Designing an antibody Fv against a Xanthomonas glyoxalase

Target, Xanthomonas glyoxalase: MPPGKQLQRTNAISVALNVDDNLEAERVYAALADGGQGQLPIAATFWAERFGVCTDRFGVQWLVNSRYRSP

Starting Fv, with VH and VL each numbered sequentially: VH: EVQLVESGGGLVQPGGSLRLSCVASGFTFNNLLMNWVRQAPGKGLEWLSYILAFINFIYYADSVKGRFTISRDNAKNSMYLQMNSLRAEDTAVYYCVRHDFAPSKGYLFAIAASWGQGTLVTVSS VL: DIVMTQSPLSLPVTPGEPASISCRSSQSYIGGYEIVPDWYLQKPGQSPQLLIYLASKRFSGVPDRFSGSGSGTDFTLKISRVEAEDVGVYYCMQTYYTFTFGQGTRLEIK

In silico complex, binder last:
Amino acid sequence: MPPGKQLQRTNAISVALNVDDNLEAERVYAALADGGQGQLPIAATFWAERFGVCTDRFGVQWLVNSRYRSP
Amino acid sequence: EVQLVESGGGLVQPGGSLRLSCVASGFTFNNLLMNWVRQAPGKGLEWLSYILAFINFIYYADSVKGRFTISRDNAKNSMYLQMNSLRAEDTAVYYCVRHDFAPSKGYLFAIAASWGQGTLVTVSS
Amino acid sequence: DIVMTQSPLSLPVTPGEPASISCRSSQSYIGGYEIVPDWYLQKPGQSPQLLIYLASKRFSGVPDRFSGSGSGTDFTLKISRVEAEDVGVYYCMQTYYTFTFGQGTRLEIK
């Protein structure tokens, strides 16, 4: 698809964070969500041992992944 | 709430190419996982490919790997399926599918909650 | 790959009578998590619609005559009293790594 020049007005900032250790990923998620909003609580998924989505207190959305699972 | 509209189907000769589009309304993290599923005439459902938003994680069924390419444009809330080297057995209705997630006991289960109406691809001489 | 096997493949029913559809998975667990199916209905001429998720939970708007049960590798969708609008093809599906559908069960009014 051409042109990344035509962005939508919803220029939301999202940051993907990979943290290999599952307990560390849970701790980092909790710290980021503190004072913010948890959209998806951190949990196991078919693609990652841990995955969660939150918005921090500054309005930045974080996607926290741990180890990817092999298909 | 979520609406999915497929387009781009039609008649194409074997060996040809076709590009399908799916426009989803309501862009949020609930558009995180998008899929293509097909159904040949009189047959069951066959999953083809998925794509996760925000992390380039893409997977293909063996039946289409190397011939089909999934992509998305998040700014347009759109997903695409580029189909090359088409064969007669690719004749099917192609569905765009969005998954919601249901948490249960420490796991996020993917649920195919929203399906488009489908677009017909016919591969025939 | 995880194979989902449905039976029966064809199910003629009399309106008002119960119906039962079986789905068996080739594995009970993968990656430390139970494999649990979702159930879909495809009415004639329509796209599939979700009925039951996580083996037993009814999706929003699904009538309470539909219920799901099972564990391990054996799962069942039940319709307590079949209505004419229930005609169509029923699919079980799992979504762990690769998404796999059963063959479908065609429910018809006799």

The structures and binding effects below are presumably reasonable computational guesses, and none has been measured.

1. Problem: What does VH Leu52→Ser + VH Tyr59→Leu do to the starting design? Solution: The predicted effect is negative. Originally VH Leu52 rests against target Trp47, and VH Tyr59 against target Pro71. The edited Fv cannot be placed reliably, so its contacts are unknown. Both edits shrink side chains that cover target rings, which plausibly costs hydrophobic contact. The starting design stays.

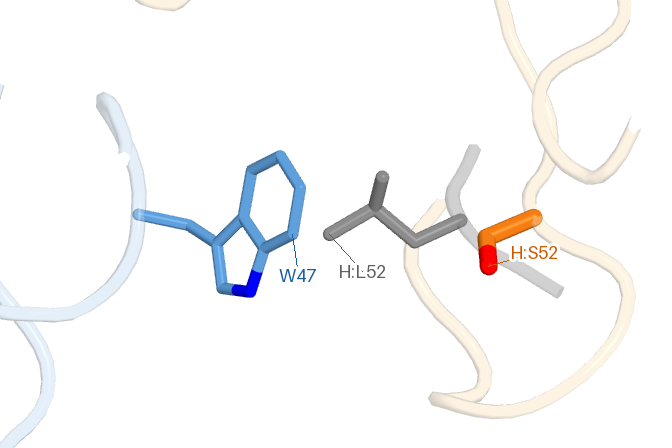
VH Leu52→Ser near target Trp47, with the old side chain gray, the new one orange and target residues blue. Here and below, any dashes link polar atoms that lie close in one sampled model; a bond that most other predictions lack is treated as absent in the text.

2. Problem: How does VH Ile55→Val fare on its own? Solution: Predicted affinity increases. Valine keeps this CDR-H2 position against target Tyr68 with one carbon fewer, and VH Pro103 gains a contact with target Pro41. The smaller branched side chain may let the loops settle more comfortably. The edit is carried into the best design so far.

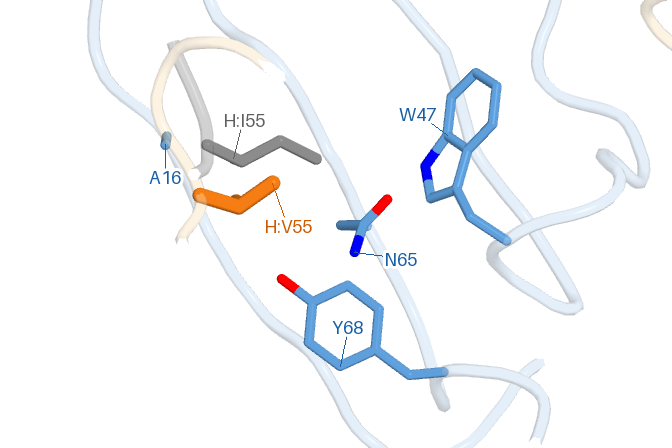
VH Ile55→Val with target Ala16, Trp47, Asn65 and Tyr68.

3. Problem: What follows from VH Leu52→Ile + VL Gly31→Lys? Solution: The pair is predicted to diminish binding. VH Ile52 still meets target Trp47, and VL Lys31 hydrogen-bonds to the backbone of target Ser70, where glycine had no regular partner. However, VH Tyr107 loses its contact with target Thr45 and its hydrogen bond to the target Phe46 backbone. The new bond apparently does not repay these losses, and both edits are dropped.

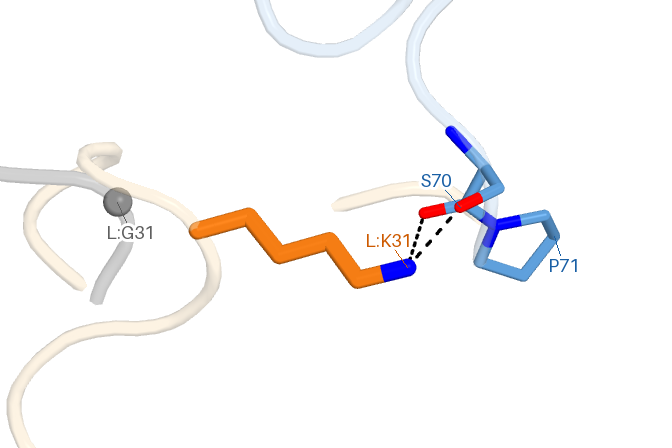
VL Gly31→Lys with target Ser70 and Pro71.

4. Problem: How does the design respond to VH Phe101→Leu? Solution: It is expected to be a weaker binder. The CDR-H3 phenylalanine touches both target Leu40 and Trp47, whereas leucine only grazes Trp47. The Fv shifts, separating VH Phe54 from target Leu63 and VH Pro103 from target Pro41. Hydrophobicity alone seems insufficient without the ring's reach, so phenylalanine stays.

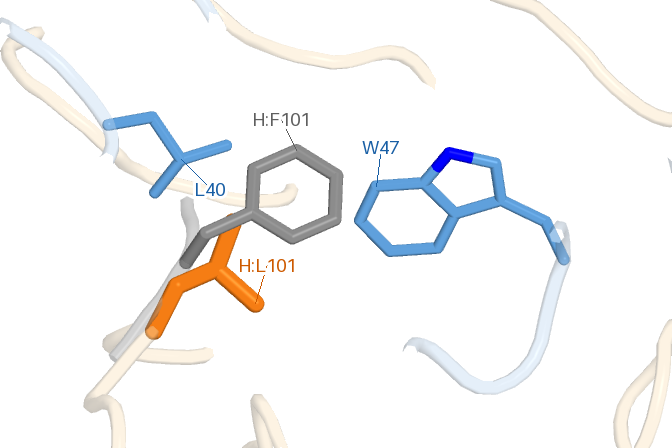
VH Phe101→Leu with target Leu40 and Trp47.

5. Problem: What about VH Phe101→Ala + VL Tyr96→Val? Solution: Predicted affinity decreases. VH Ala101 leaves target Trp47 and only brushes Leu40. At VL 96, faint contacts with target Phe46 and Arg69 dwindle to Phe46 alone. The Fv moves, and although VH Phe54 finds new partners, VH Phe29 and Leu32 lose theirs. This fits a need for a large side chain at VH 101, though the VL edit may contribute. Neither is kept.

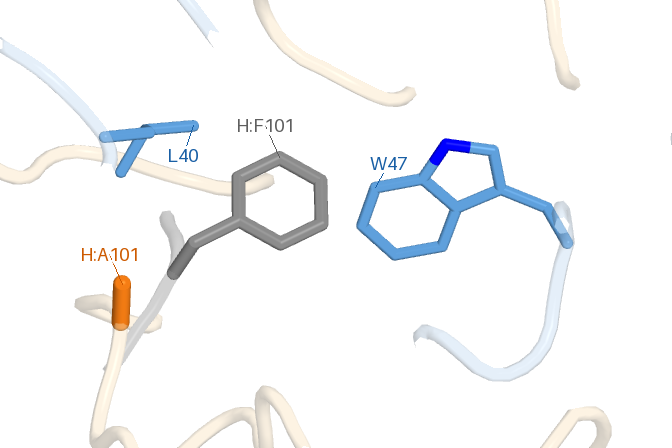
VH Phe101→Ala with target Leu40 and Trp47.

6. Problem: What happens with VH Leu33→Tyr + VH Tyr59→Leu? Solution: The predicted effect is negative. VH Leu33 had touched target Phe46 and VH Tyr59 target Pro71, but neither replacement holds a contact, and the Fv shifts. Tyrosine may be too bulky at the first site, while leucine may be too short at the second. Both edits are discarded.

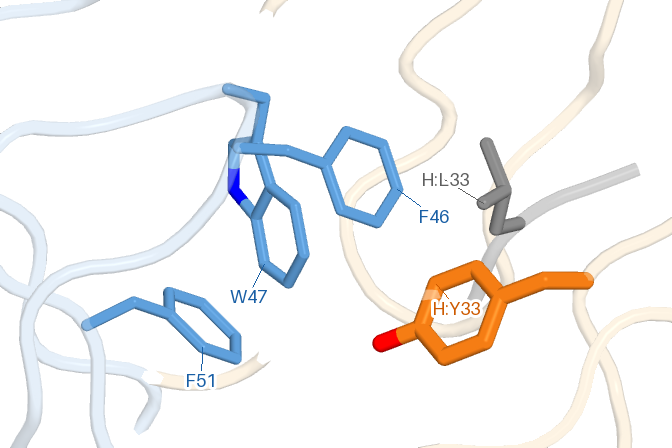
VH Leu33→Tyr with target Phe46, Trp47 and Phe51.

7. Problem: Where does VH Phe29→Ile + VL Tyr97→Phe lead? Solution: The result is expected to be a weaker binder. VH Ile29 gives up phenylalanine's contacts with target Gln39 and Leu40. VL Phe97, lacking tyrosine's hydroxyl, keeps target Pro71 but trades Phe46 for Arg69 and Ser70. The Fv repositions, loosening CDR-H3 from target Pro41 and Thr45. Either edit could be responsible, and neither is carried forward.

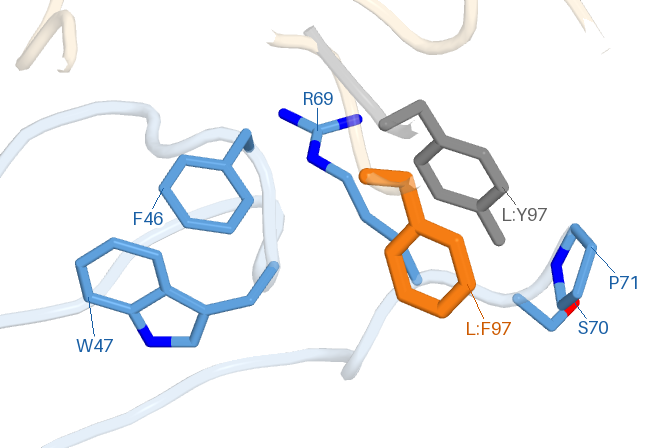
VL Tyr97→Phe with target Phe46, Trp47, Arg69, Ser70 and Pro71.

8. Problem: What is the effect of VH Val55→Ile + VH Phe57→His? Solution: Predicted affinity is about unchanged. VH His57 keeps phenylalanine's contacts with target Trp47 and Tyr68. The restored VH Ile55 swaps firm contact with target Tyr68 for glancing ones with Trp47, Phe51, Asn65 and Tyr68. VH 57 seems to tolerate a smaller, more polar ring, although the two edits could offset each other. The best design so far stands.

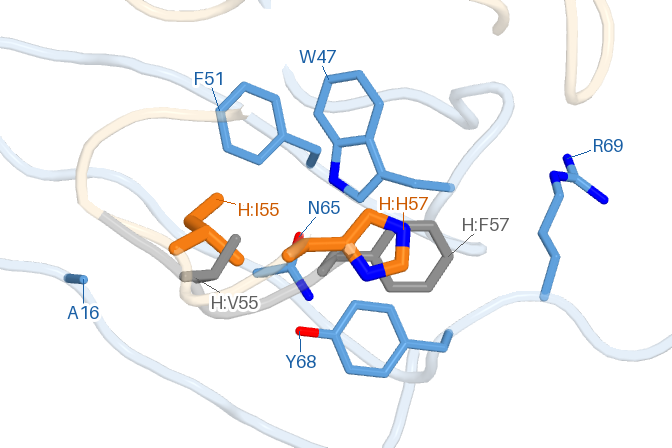
VH Phe57→His and VH Val55→Ile with target residues including Trp47, Phe51, Asn65 and Tyr68.

9. Problem: How does VH Leu33→Ile + VL Phe99→Leu turn out? Solution: It is predicted to diminish binding. VH Ile33 keeps target Phe46 and adds Trp47, but VL Leu99 no longer reaches Phe46. CDR-H3 again lets go of target Pro41 and Thr45, despite gains elsewhere. Removing an aromatic neighbor of target Phe46 is a plausible cost, though it is not tested alone. The pair is dropped.

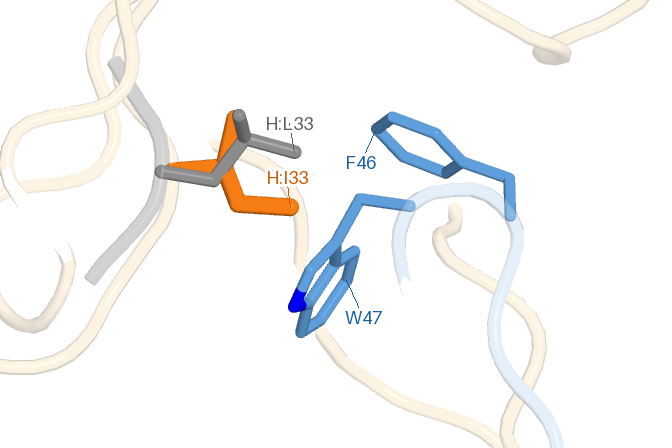
VH Leu33→Ile with target Phe46 and Trp47.

10. Problem: What comes of VH Leu32→His + VL Phe99→Tyr? Solution: Predicted affinity decreases. VL Tyr99 preserves the contact with target Phe46, while VH His32 loses leucine's contact with target Phe51. The Fv shifts, detaching VH Phe29 and Pro103. A polar histidine may suit this greasy spot poorly, but the added VL hydroxyl could also matter. Neither edit stays.

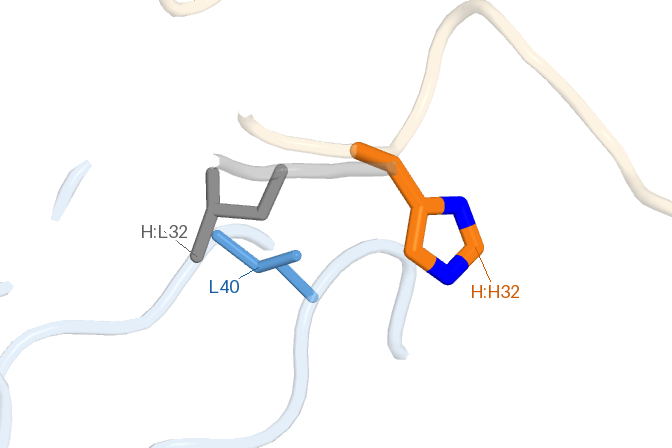
VH Leu32→His with target Leu40, the old binder overlaid on the new pose.

11. Problem: What does VH Tyr107→Leu + VL Thr95→Pro do? Solution: The predicted effect is strongly negative. VH Tyr107 had lain against target Ala44 and Thr45 and hydrogen-bonded to the Phe46 backbone, while VL Thr95 only skimmed target Phe46. No dependable model of the new complex emerges. Leucine lacks tyrosine's ring and hydroxyl, and proline could distort CDR-L3, so either may disrupt recognition of this target loop. Both are discarded.

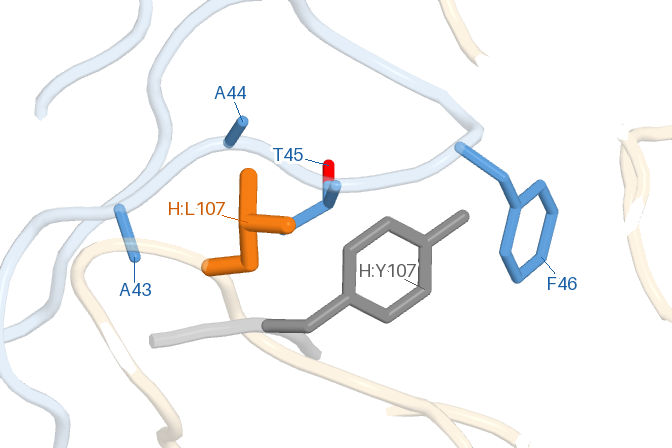
VH Tyr107→Leu with target Ala43, Ala44, Thr45 and Phe46.

12. Problem: How does VH Leu52→Tyr perform alone? Solution: It is expected to be a much weaker binder. Tyrosine keeps target Trp47 and adds Phe51, but VH Leu32 loses that same Phe51, and VH Phe29 loses target Gln39 and Leu40. The larger ring may crowd out CDR-H1. Given the earlier pairs containing serine and isoleucine, this site seems to favor leucine's particular size and shape. Leucine stays.

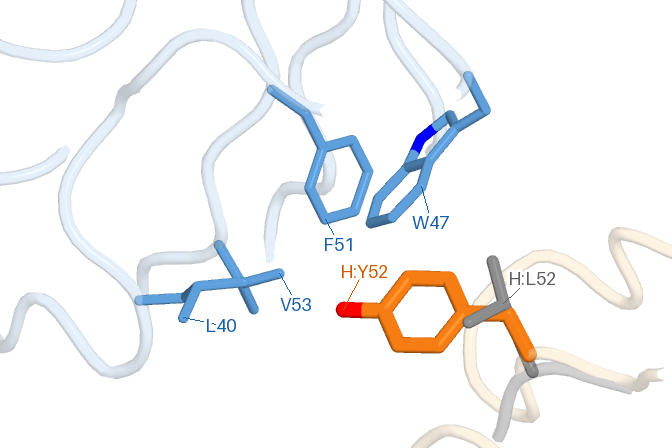
VH Leu52→Tyr with target Leu40, Trp47, Phe51 and Val53, the old binder overlaid on the new pose.

13. Problem: What results from VH Leu33→Asn + VL Tyr33→Arg? Solution: Predicted affinity decreases sharply. The Fv docks in a different way. VH 33 leaves target Phe46 and hydrogen-bonds to the target Gln39 backbone, while VL 33 moves from target Ala44 to Pro41 and Ala43. Polar and charged replacements probably match this largely nonpolar loop poorly, and both are dropped.

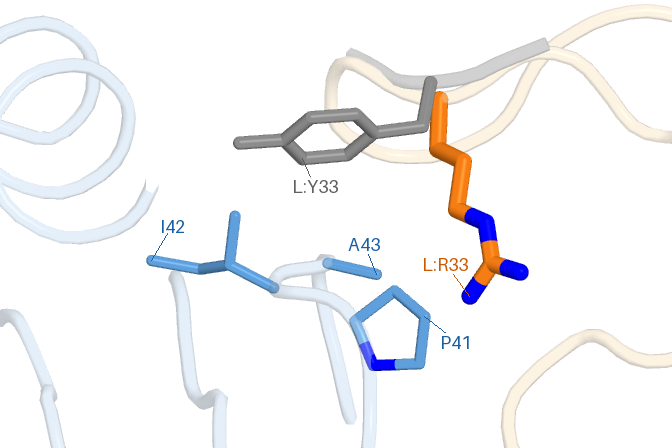
VL Tyr33→Arg with target Pro41, Ile42 and Ala43, the old binder overlaid on the new pose.

14. Problem: What happens with VH Ala113→Thr + VL Tyr97→Trp? Solution: The pair is predicted to boost binding. VL Trp97 keeps tyrosine's contacts with target Phe46 and Pro71, adds Trp47, Arg69 and Ser70, and hydrogen-bonds to the Phe46 backbone. Its broad ring and NH donor seem well suited to bridging two target loops. The Fv shifts, bringing VL Tyr33 and Tyr96 against target Phe46 while VH Phe29 and Leu33 lose contacts. VH 113 has no consistent partner before or after, though it could help indirectly. Both edits join the best design so far.

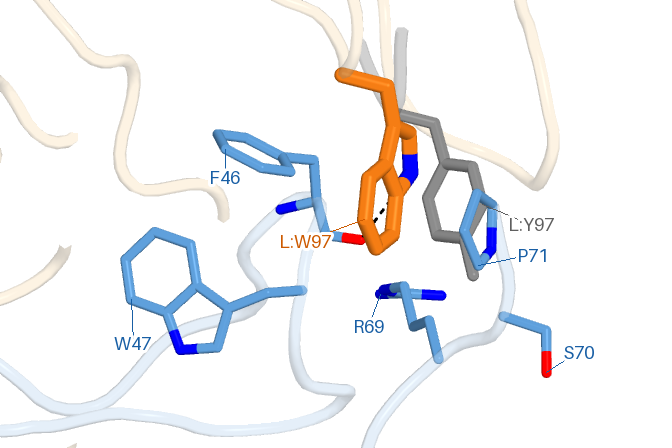
VL Tyr97→Trp with target Phe46, Trp47, Arg69, Ser70 and Pro71.

15. Problem: How does VH Leu33→Met + VH Phe57→Leu fare? Solution: The predicted effect is positive. VH Met33 regains the contact with target Phe46 that leucine had just lost, perhaps because it is longer and more flexible. VH Leu57 meets target Trp47 as phenylalanine did, and VH Val55 now reaches target Phe51. The benefit cannot be assigned to one edit, and both are carried forward.

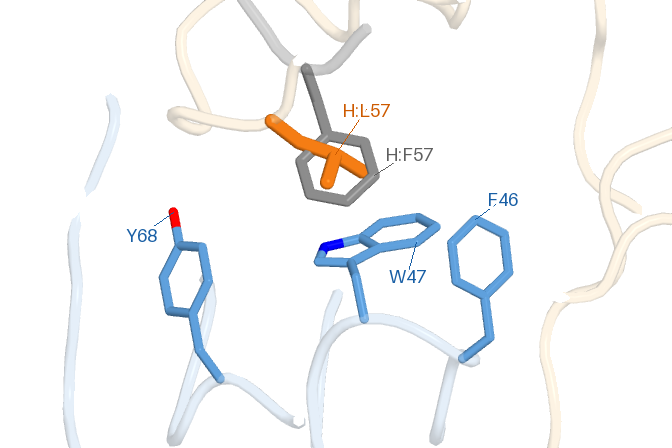
VH Phe57→Leu with target Phe46, Trp47 and Tyr68.

16. Problem: What follows from VL Phe59→Met + VL Trp97→Met? Solution: The pair is predicted to diminish binding greatly. VL Met97 still touches target Phe46, Arg69 and Pro71, but loses Trp47, Ser70 and the backbone hydrogen bond. VL Met59 loses phenylalanine's contact with target Gly4, and the Fv shifts. This supports a role for tryptophan's ring and donor, though VL 59 may share the blame. Neither edit is kept.

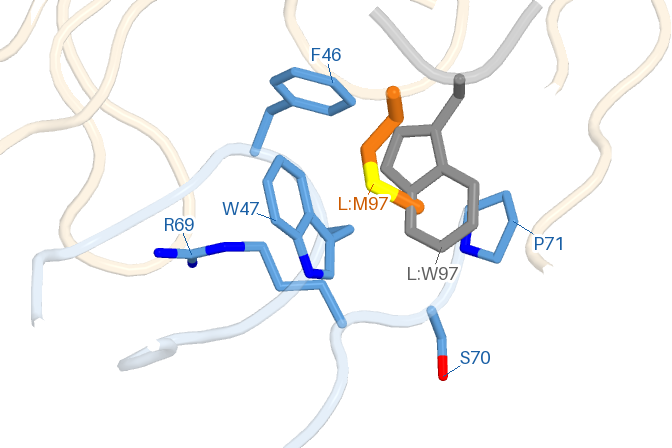
VL Trp97→Met with target Phe46, Trp47, Arg69, Ser70 and Pro71.

17. Problem: What about VH Pro103→Leu + VL Tyr53→Leu? Solution: Predicted affinity stays roughly level. VH Leu103 only grazes target Pro41 and Ala43, where proline sat firmly against Pro41. In the framework, VL Leu53 gives up tyrosine's contact with target Pro3. VH Val55 also leaves target Phe51. These contacts appear to contribute little, and the best design so far is unchanged.

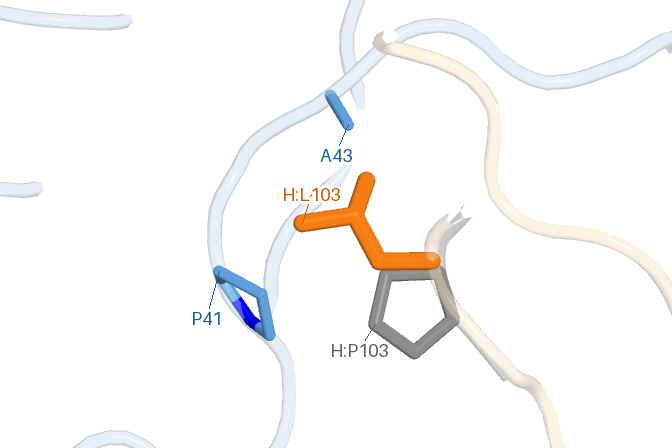
VH Pro103→Leu with target Pro41 and Ala43.

18. Problem: What does VH Asn31→Thr + VH Gly106→Pro do? Solution: Predicted affinity decreases steeply. VH 31 makes no lasting contact in either form, and VH Pro106 retains glycine's backbone hydrogen bond with target Ala44. The Fv shifts and VH Phe54 trades target Ser14 for Phe51, but the contacts do not explain so large a drop. Proline may strain a CDR-H3 conformation that glycine allows. Both edits are dropped.

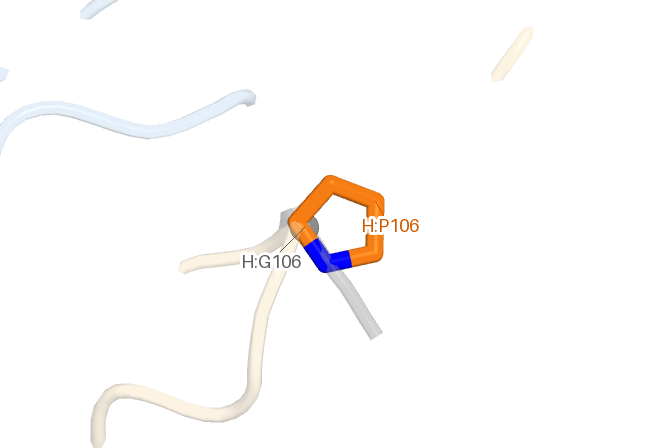
VH Gly106→Pro, with no target residue close enough to be drawn.

The overall best is the design from trial 15, carrying VH Leu33→Met + VH Ile55→Val + VH Phe57→Leu + VH Ala113→Thr + VL Tyr97→Trp. It is expected to be a much stronger binder than the start, with moderate confidence in the modelled interface.

Final Fv: VH: EVQLVESGGGLVQPGGSLRLSCVASGFTFNNLMMNWVRQAPGKGLEWLSYILAFVNLIYYADSVKGRFTISRDNAKNSMYLQMNSLRAEDTAVYYCVRHDFAPSKGYLFAIATSWGQGTLVTVSS VL: DIVMTQSPLSLPVTPGEPASISCRSSQSYIGGYEIVPDWYLQKPGQSPQLLIYLASKRFSGVPDRFSGSGSGTDFTLKISRVEAEDVGVYYCMQTYWTFTFGQGTRLEIK

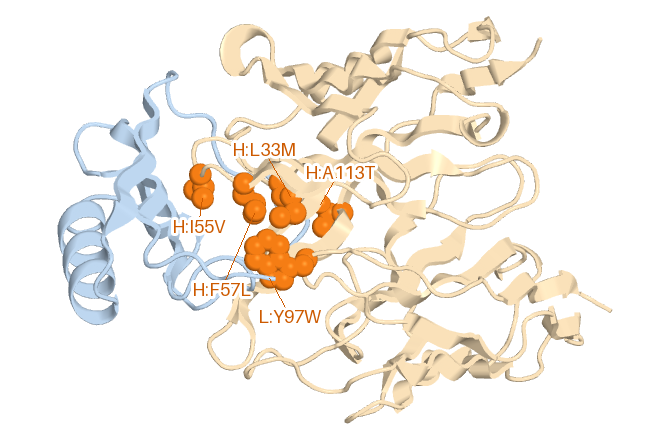
The whole final complex, with the target pale blue, the binder pale orange and side chains that differ from the start as orange spheres.

The predictions favor a binder that surrounds target Phe46 and Trp47 with well-fitted, mostly nonpolar side chains. Target Phe46 takes a flexible methionine at VH 33 and rings at VH 50 and VL 33, 96 and 99. Target Trp47 takes leucines at VH 52 and 57, plus a phenylalanine at VH 101 that also spans to target Leu40. Tryptophan is favored at VL 97, where it hydrogen-bonds to the target Phe46 backbone and extends to Arg69, Ser70 and Pro71, the last also covered by VH Tyr59.

Around this core, the models favor a compact valine at VH 55, against target Phe51 and Tyr68. They also favor keeping VH Gly106, Tyr107 and Leu108 along the target loop, where the first and third make backbone hydrogen bonds with target Ala44. VH Thr113 ends up against target Pro3 and Gly4, but its own contribution is unknown.

The clearest things to avoid, each predicted to hurt on its own, are a bulky ring at VH 52 and a smaller side chain at VH 101. Paired edits also argue against polar residues at VH 32 and 33, arginine at VL 33, proline at VH 106, and removing the rings at VH 59, VH 107, VL 97 or VL 99.